# Antibody Fv variants against a bacterial methyltransferase DNA-binding domain protein

The target was a bacterial methylated-DNA-[protein]-cysteine S-methyltransferase DNA binding domain-containing protein.

Target sequence: MSGPLYESIYRLVRQVPPGKVVTYGQVARVVGGCSARMVGFAMAALQEGMNVPWQRVINAKGRISPHGFGYGSALQKQLLEEEGIIFRPDGSIDFDVYGWLPAESFYREE

Starting Fv, with each chain numbered sequentially: VH: EVQLVQSGAEVKKPGESLKISCKGSGYNFLHTYYGWVRQMPGKGLEWMGMINLNTGKTYYSEKFKVQVTISADKSISTAYLQWSSLKASDTAMYYCARIDWGPHRVRIYWGQGTLVTVSS VL: DIVMTQTPLSLSVTPGQPASISCRSSQSLDGLDGKRRLHWYLQKPGQSPQLLIYEVSKRASGVPDRFSGSGSGTDFTLKISRVEAEDVGVYYCMQLSYKLATFGQGTKVEIK

Computed backbone of the complex, before any changes:
Amino acid sequence: MSGPLYESIYRLVRQVPPGKVVTYGQVARVVGGCSARMVGFAMAALQEGMNVPWQRVINAKGRISPHGFGYGSALQKQLLEEEGIIFRPDGSIDFDVYGWLPAESFYREE
Amino acid sequence: EVQLVQSGAEVKKPGESLKISCKGSGYNFLHTYYGWVRQMPGKGLEWMGMINLNTGKTYYSEKFKVQVTISADKSISTAYLQWSSLKASDTAMYYCARIDWGPHRVRIYWGQGTLVTVSS
Amino acid sequence: DIVMTQTPLSLSVTPGQPASISCRSSQSLDGLDGKRRLHWYLQKPGQSPQLLIYEVSKRASGVPDRFSGSGSGTDFTLKISRVEAEDVGVYYCMQLSYKLATFGQGTKVEIK
């Protein structure tokens, strides 16, 4: 699809374990050389069979985007709830509980 | 390329138990659900429920919630529909459906159907 | 559960003439999932259901362009611009939510 940058984004997102989330900005900072918006474009460019857990990427406010790239918000919420995530009443996710920090090994991959 | 193969036709008597299967082939997918659909003779399609293959979470329509058990074995990509005690009114064609929730589109694949006949 | 109501339940069509099938949901399907929740299937005699239209208006692979879908909210329509003999069967609308699916009652289409 879009070459090495998108593949780096996808590789990082695949490492997010069930029941954990990252933000578009976190992904961008870890991958380097891209913005949160570019991470969003990479998510929108996903194809079937790539096995990227796109549901685990949320916005900086700790929320599912109302009309994010890919599927609608209700499916994403259901998938995250099935993984054990409990949303706050206002629809946000507690990053202290559910936030994920990439393993240091990702930063050294080539 | 995804193909669903259901177990063969069954002829049963009221009160017997039954477990029918639906095996999926093709690539693995992170967000695959297996659903079951009943079609009584001469009637329309009725959604019974579904299971998330990877988590085992089940969702039943209210009509079928007590009447059947849906289960899965993710290691062999297989879903099951099970009755503890069949009734004559369970005579129907049963289709399985595999639902792949892709990043941009849902895809639904259908099995060939399993005819279950329950008669004394 | 969301109830899907189809009209008509039976339709007898002269070959080459148009056909239109309505599907109405008991709740709006516009929500967070948008138009991605409504699909149309054809079940030909003796066969498994086959997908015709997904996400309201998108034709499945291999489906001729004489089939079209439209609608939003609670009201959806499948149109066949020119019915052919191979189009005989029962047409179902289906809503597919993240927890459950629901079929309409079906519309039997016959050639007269």
């Amino acid at each position: 699809m879009s070459g090495p940058l998108y593949e780096s984004i996808y590789r990082l997102v695949r490492q997010v374990p069930p029941g954990k989330v990252v933000t578009y900005g976190q992904v961008a900072r870890v991958v380097g050389g891209c913005s949160a918006r570019m991470v969003g474009f990479a998510m929108a460019a996903l194809q079937e069979g790539m096995n990227v857990p796109w549901q685990r990427v949320i916005n900086a406010k700790g929320r599912i985007s109302p009309h994010g790239f890919g599927y609608g918000s209700a499916l994403q919420k259901q998938l995250l709830e099935e993984e054990g995530i409990i949303f706050r009443p206002d629809g946000s996710i507690d990053f202290d509980v559910y936030g994920w920090l990439p393993a240091e090994s990702f930063y050294r991959e080539e | 390329e995804v193909q669903l193969v259901q177990s063969g036709a069954e002829v049963k008597k009221p009160g017997e138990s039954l477990k029918i299967s639906c095996k999926g082939s093709g690539y693995n997918f992170l967000h695959t659900y297996y659903g079951w659909v009943r079609q009584m003779p001469g009637k329309g399609l009725e959604w019974m429920g579904m299971i998330n293959l990877n988590t085992g979470k089940t969702y039943y329509s209210e009509k079928f919630k007590v009447q059947v058990t849906i289960s899965a074995d993710k290691s062999i990509s297989t879903a099951y529909l099970q009755w503890s005690s069949l009734k004559a009114s369970d005579t129907a064609m049963y289709y399985c459906a595999r639902i792949d929730w892709g990043p941009h589109r849902v895809r639904i694949y259908w099995g060939q159907g399993t005819l279950v006949t329950v008669s004394s | 559960d969301i109830v899907m109501t189809q009209t008509p339940l039976s339709l007898s069509v002269t070959p080459g003439q148009p056909a239109s099938i309505s599907c109405r949901s008991s709740q709006s399907l516009d929500g967070l999932d948008g138009k991605r929740r409504l699909h149309w299937y054809l079940q030909k005699p003796g066969q498994s259901p086959q997908l015709l239209i997904y996400e309201v208006s998108k034709r499945a692979s291999g489906v001729p362009d004489r089939f079209s879908g439209s609608g939003s909210g609670t009201d959806f329509t499948l149109k066949i611009s020119r019915v052919e003999a191979e189009d005989v069967g029962v047409y179902y609308c289906m809503q597919l939510s993240y927890k459950l699916a629901t079929f309409g009652q079906g519309t039997k289409v016959e050639i007269k």

All structures and binding effects described here were computed, not measured.

## 1. Heavy N52M/R105G

In the starting design, the first reference, heavy Asn52 in CDR-H2 hydrogen-bonded to target Glu82, and the backbone of heavy Arg105 in CDR-H3 bonded to target Tyr71. The N52M/R105G variant was predicted to bind less tightly than the reference. It could not be placed reliably on the target. Methionine probably could not reproduce the amide's bond, and glycine may have loosened the loop, but their effects were not separated.

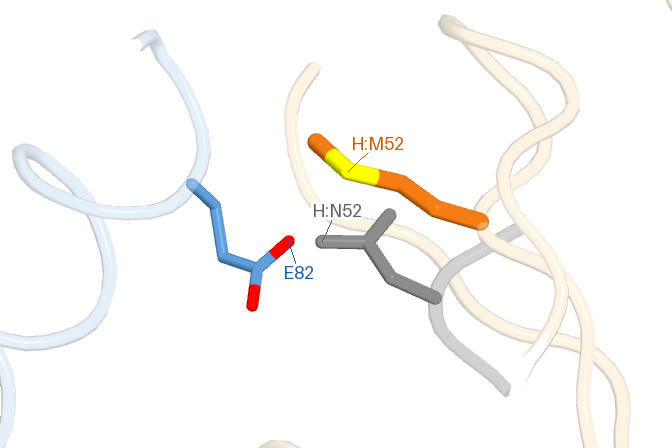
Heavy N52M beside target Glu82, with the old side chain gray, the new one orange and the target blue. Dashes in these pictures mark polar contacts in a single prediction; only those that persist from model to model count as bonds in the text.

## 2. Heavy H31Y/H104F

Heavy His31 in CDR-H1 lay against target Trp54 and Leu79 and hydrogen-bonded to Gln55. Heavy His104 in CDR-H3 bonded to the backbone of target Ala44 and Leu46 and touched Ala44 and Gly70. Scoring H31Y/H104F suggested poorer binding. The new contacts were uncertain, though either larger ring may have fitted badly where histidine had supplied a hydrogen bond.

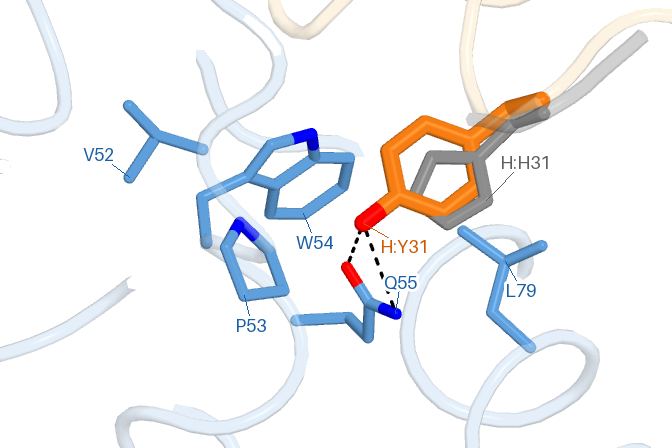
Heavy H31Y with target Trp54, Gln55 and Leu79.

## 3. Heavy Y59A

Heavy Tyr59 in CDR-H2 rested against target Glu82 and hydrogen-bonded to it. In the predictions, the Y59A form performed worse than the reference. No dependable structure emerged, but alanine lacks both the ring and the hydroxyl, so lost contact with target Glu82 was a likely cause.

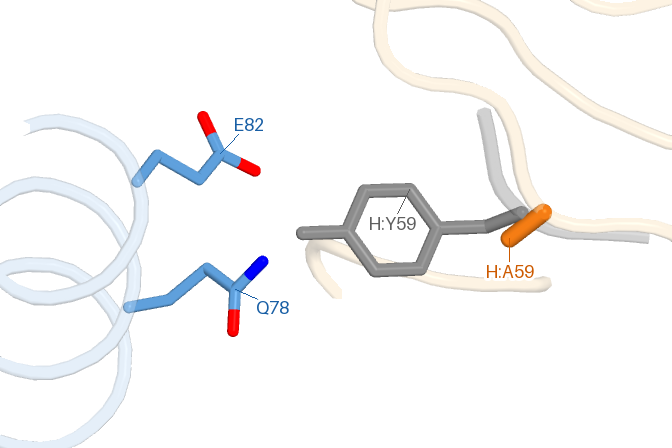
Heavy Y59A with target Gln78 and Glu82.

## 4. Light L32D

Light Leu32 in CDR-L1 made a nonpolar contact with target Ala74. The L32D variant was expected to bind more tightly, and it became the reference. Light Asp32 touched target Gly72 and hydrogen-bonded to the backbone of Ser73, while heavy Thr55 gained a bond to target Glu82. Target Gly72 and Ser73 begin a helix, where exposed backbone NH groups often welcome a carboxylate, which may explain the gain.

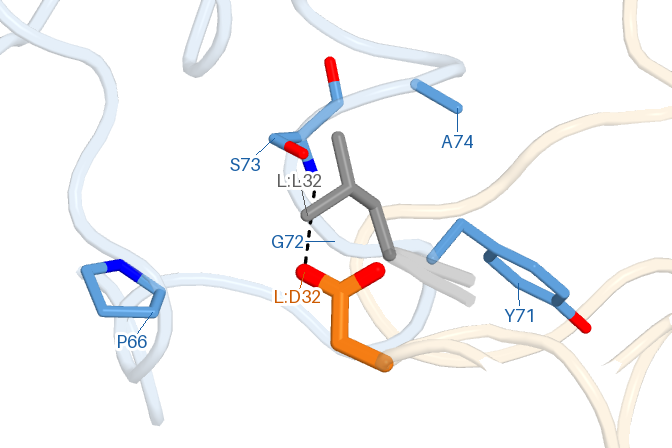
Light L32D with target Gly72, Ser73 and Ala74.

## 5. Light Y98P

Light Tyr98 in CDR-L3 covered target Ala74, Leu75 and Gln78, and its backbone bonded to that glutamine. Scoring Y98P suggested better binding, and the replacement was carried forward. Proline kept all these contacts. Heavy Asn52 gained packing against target Glu82, while heavy Pro103, light Asp32 and light Arg36 lost theirs against target Trp54, Gly72 and Gly70, respectively. The contacts alone did not explain the improvement; proline may have stiffened the loop in a useful shape.

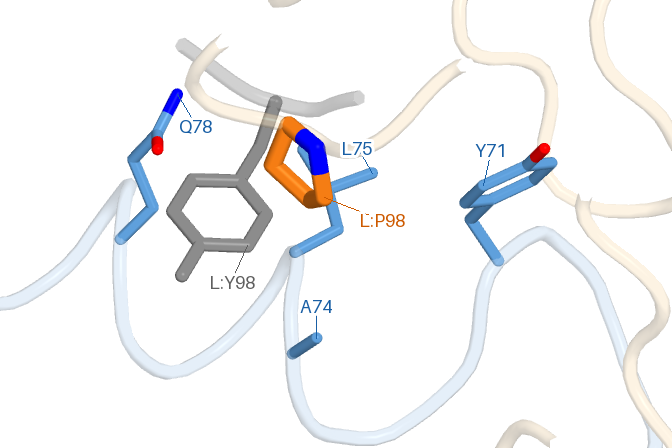
Light Y98P with target Ala74, Leu75 and Gln78.

## 6. Heavy R107I

Heavy Arg107 in CDR-H3 lay along target Glu48 and formed a salt bridge with it. As modelled, the R107I form fared worse than the reference. Isoleucine only grazed the glutamate, and other contacts shifted, with heavy Trp101 leaving target Tyr71 and heavy Pro103 meeting it. A short, uncharged side chain was probably a poor partner for this acidic loop residue.

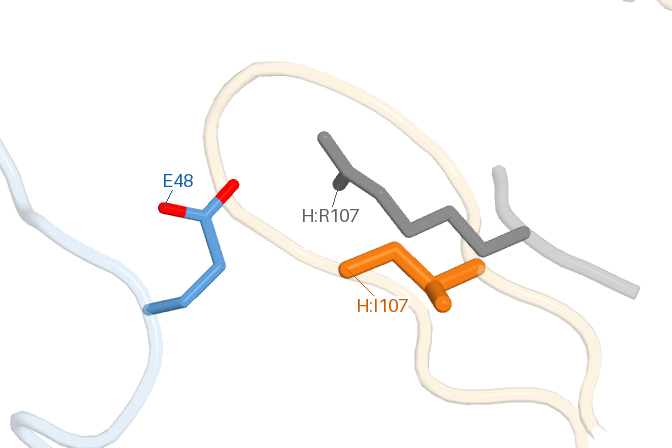
Heavy R107I with target Glu48.

## 7. Heavy P103R

Heavy Pro103 in CDR-H3 touched target Leu46 and Glu48 and shared a backbone hydrogen bond with Gly70. The P103R variant was predicted to bind about as well as the reference and was not kept. Arginine preserved that bond, added one to the backbone of target Met43 and leaned on Trp54. These gains may have been offset by the loss of proline's packing and rigidity.

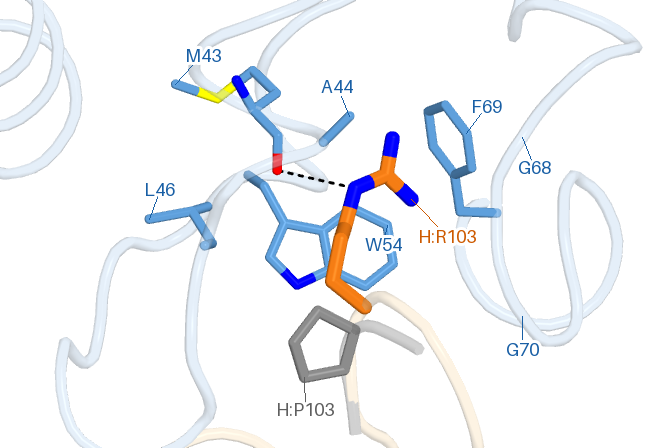
Heavy P103R with target Met43, Leu46, Trp54 and Gly70.

## 8. Heavy Y59F

Heavy Tyr59 now sat against target Gln78 and Glu82, still hydrogen-bonded to the latter. Scoring Y59F suggested essentially unchanged binding, so tyrosine stayed. Phenylalanine kept the packing without the bond. Heavy Tyr33 gained packing against target Glu82, although it and light Pro98 lost their bonds to target Gln78. Taken with the alanine result, this implied that the ring mattered more than the hydroxyl.

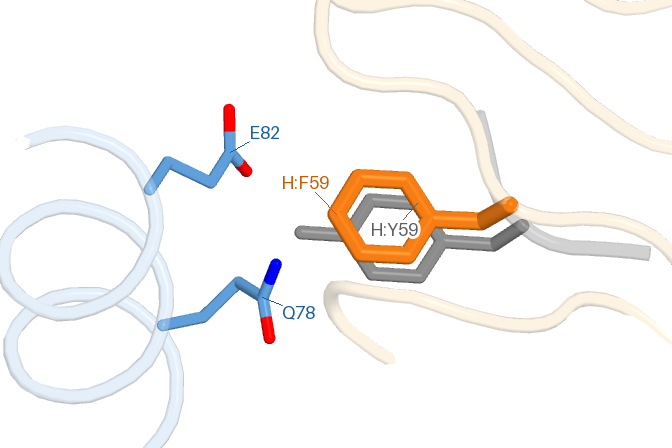
Heavy Y59F with target Gln78 and Glu82.

## 9. Heavy L30T/H31V

Heavy Leu30 in CDR-H1 contacted target Asn51 and Pro53, with a backbone bond to the asparagine, while heavy His31 engaged target Trp54, Gln55 and Leu79. The L30T/H31V form performed worse than the reference in the calculations. Threonine scarcely reached target Asn51, and valine retained only Leu79. Both side chains may have been too short, though neither could be blamed alone.

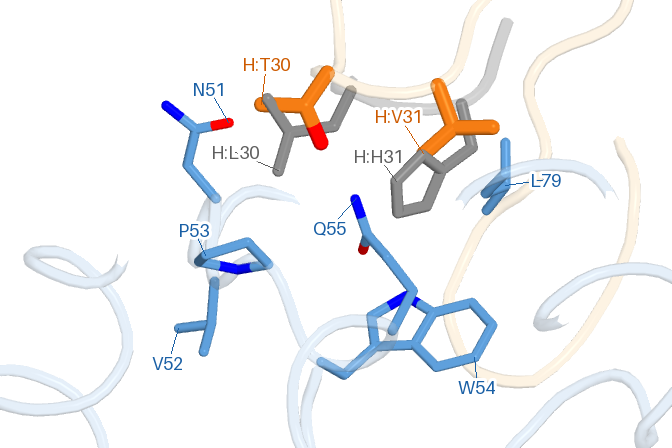
Heavy L30T/H31V with target Asn51, Pro53, Trp54, Gln55 and Leu79.

## 10. Heavy L30I

This step exchanged heavy Leu30, still against target Asn51 and Pro53, for its isomer. The L30I variant was expected to bind more tightly and became the reference. Isoleucine kept the packing and backbone bond and also reached target Val52, although heavy Phe29 lost contact with target Glu48. The same nonpolar bulk, branched closer to the backbone, apparently fitted this target loop better.

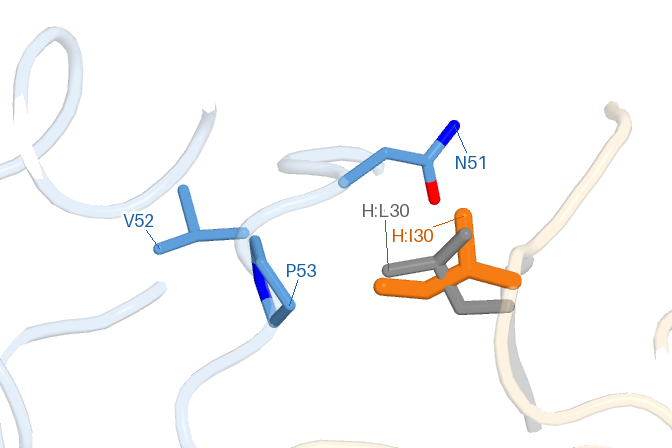
Heavy L30I with target Asn51, Val52 and Pro53.

## 11. Heavy N52I

Heavy Asn52 both touched and hydrogen-bonded to target Glu82. Scoring N52I suggested far poorer binding. The variant had no trustworthy bound structure, but this single replacement isolated the position. Isoleucine probably left the target's carboxylate facing hydrocarbon in place of a hydrogen-bond donor.

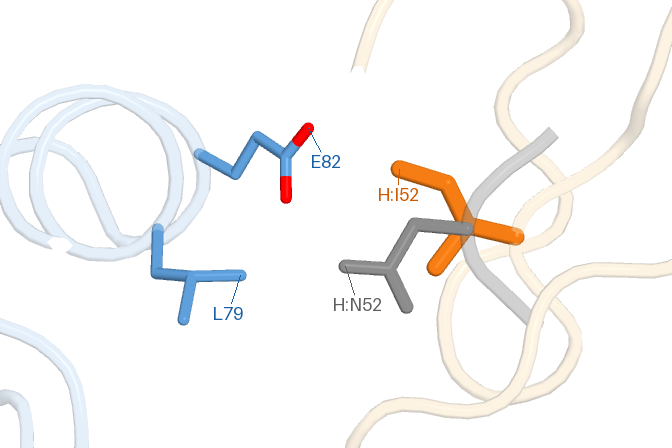
Heavy N52I with target Leu79 and Glu82.

## 12. Heavy N52T/light R37F

Heavy Asn52 held target Glu82 as before, and light Arg37 in CDR-L1 lay against target Tyr71. In the predictions, the N52T/R37F form performed far worse than the reference. Heavy Thr52 hardly met target Glu82, heavy Thr55 lost its bond there, and light Phe37 made no stable target contact. Threonine, though polar, may have lacked the necessary reach, but the light-chain replacement could also have contributed.

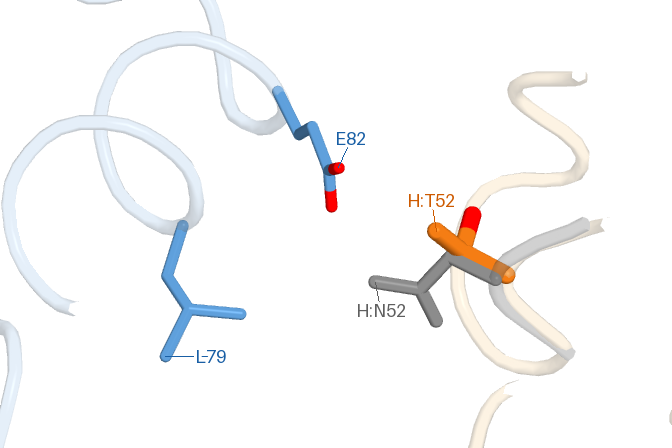
Heavy N52T with target Leu79 and Glu82.

## 13. Heavy K57R/R107Y

Heavy Lys57 in CDR-H2 touched target Glu82, and heavy Arg107 formed its salt bridge with target Glu48. The K57R/R107Y variant was predicted to bind less tightly than the reference. Both new residues touched the same partners, but the salt bridge disappeared, and heavy Trp101 and light Arg37 left target Tyr71 as neighbouring contacts rearranged. Lost charge was a plausible cause, as in step 6, although K57R was never tested alone.

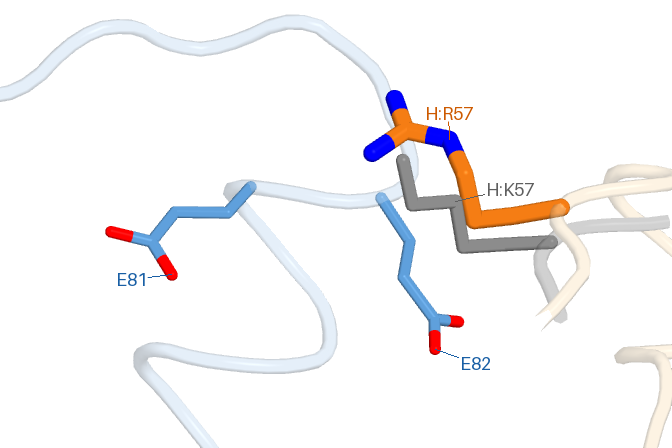
Heavy K57R with target Glu81 and Glu82.

## 14. Heavy G102T/H104N

In CDR-H3, heavy Gly102 only brushed target Gly70, and heavy His104 bonded to the backbone of target Leu46. Scoring G102T/H104N suggested better binding, and both replacements entered the reference.

Threonine packed against target Gln47 and Glu48, while asparagine bonded to the backbone of target Ala44 and touched Phe69. Target Glu48 also gained a salt bridge from heavy Arg105 and regained heavy Phe29. Heavy Pro103 moved from target Leu46 and Gln47 to Trp54, and heavy Ile30 lost target Val52. Fuller engagement of the glutamate may have helped, but the credit belonged to the pair.

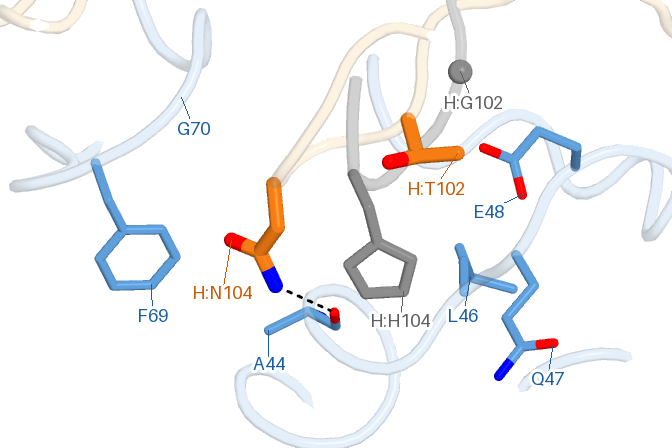
Heavy G102T/H104N with target Ala44, Leu46, Gln47, Glu48, Phe69 and Gly70.

## 15. Heavy R107K

Heavy Arg107 now simply rested against target Glu48, with heavy Arg105 supplying the salt bridge. As modelled, the R107K form performed on a par with the reference and was not adopted. Lysine kept the contact, and heavy Pro103 gained a backbone bond with target Gly70. Either long, positive side chain seemed adequate in this setting.

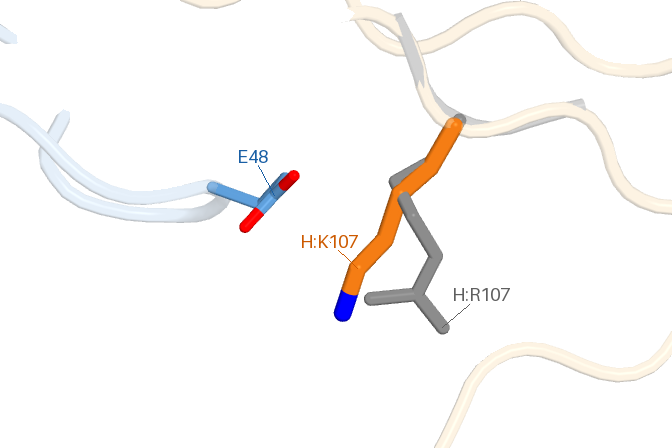
Heavy R107K with target Glu48.

## 16. Heavy F29T

Heavy Phe29 in CDR-H1 lay across target Glu48 and Gly49. The F29T variant was expected to bind less tightly than the reference. Threonine made only glancing contact with target Gly49 and Asn51. Heavy His31 gained a bond to target Trp54 and heavy Tyr33 reached target Leu79, but these apparently did not make up for the missing ring.

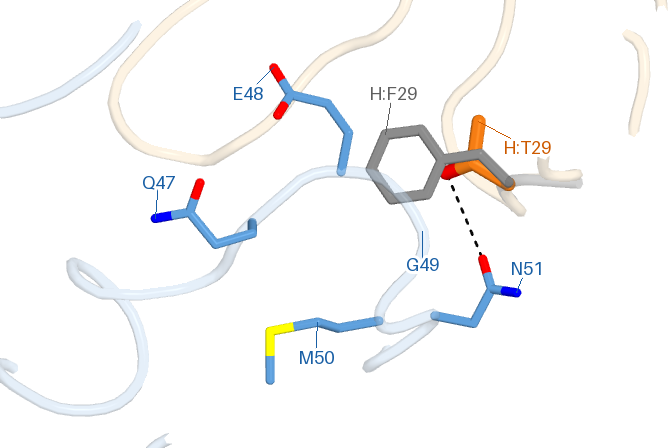
Heavy F29T with target Glu48, Gly49 and Asn51.

## The final design and what the predictions favored

The best design combined heavy L30I/G102T/H104N with light L32D/Y98P and was predicted to bind far better than the start, with a confidently modelled interface.

Final sequence: VH: EVQLVQSGAEVKKPGESLKISCKGSGYNFIHTYYGWVRQMPGKGLEWMGMINLNTGKTYYSEKFKVQVTISADKSISTAYLQWSSLKASDTAMYYCARIDWTPNRVRIYWGQGTLVTVSS VL: DIVMTQTPLSLSVTPGQPASISCRSSQSLDGDDGKRRLHWYLQKPGQSPQLLIYEVSKRASGVPDRFSGSGSGTDFTLKISRVEAEDVGVYYCMQLSPKLATFGQGTKVEIK

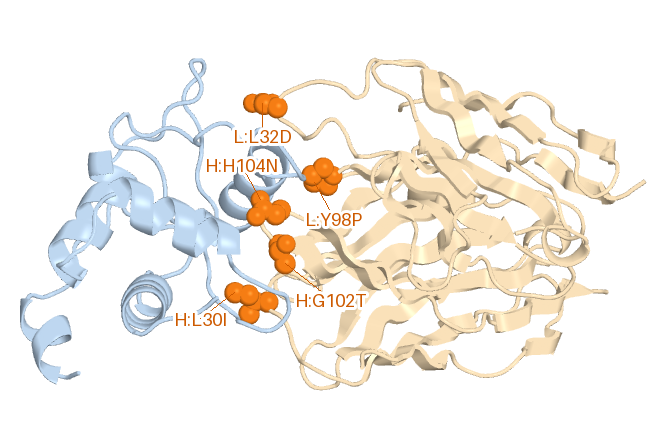
The final complex, with the target pale blue, the binder pale orange and side chains that differ from the start as orange spheres.

Around target Glu82, the predictions favored hydrogen-bond donors, supplied by heavy Tyr33, Asn52, Thr55 and Tyr59. The asparagine appeared especially important, whereas an aromatic ring sufficed at heavy position 59. Earlier in the same target helix, they favored light Asp32 beside target Ser73 and light Pro98 against target Ala74 and Leu75. The adjoining target Tyr71 was held by heavy Trp101 and Val106 and light Arg37 and His39, none of which was varied alone.

Along the target stretch from Ala44 to Gln55, they favored a ring at heavy position 29, isoleucine at 30, histidine at 31, the small polar pair Thr102 and Asn104, and a long, positive side chain at 107. Heavy Arg105 provided the final salt bridge to target Glu48.

The predictions argued most strongly against replacing heavy Asn52. They also disfavored trading the rings at heavy positions 29 and 59 for small side chains, shortening heavy residues 30 and 31 together, and removing the charge at heavy position 107.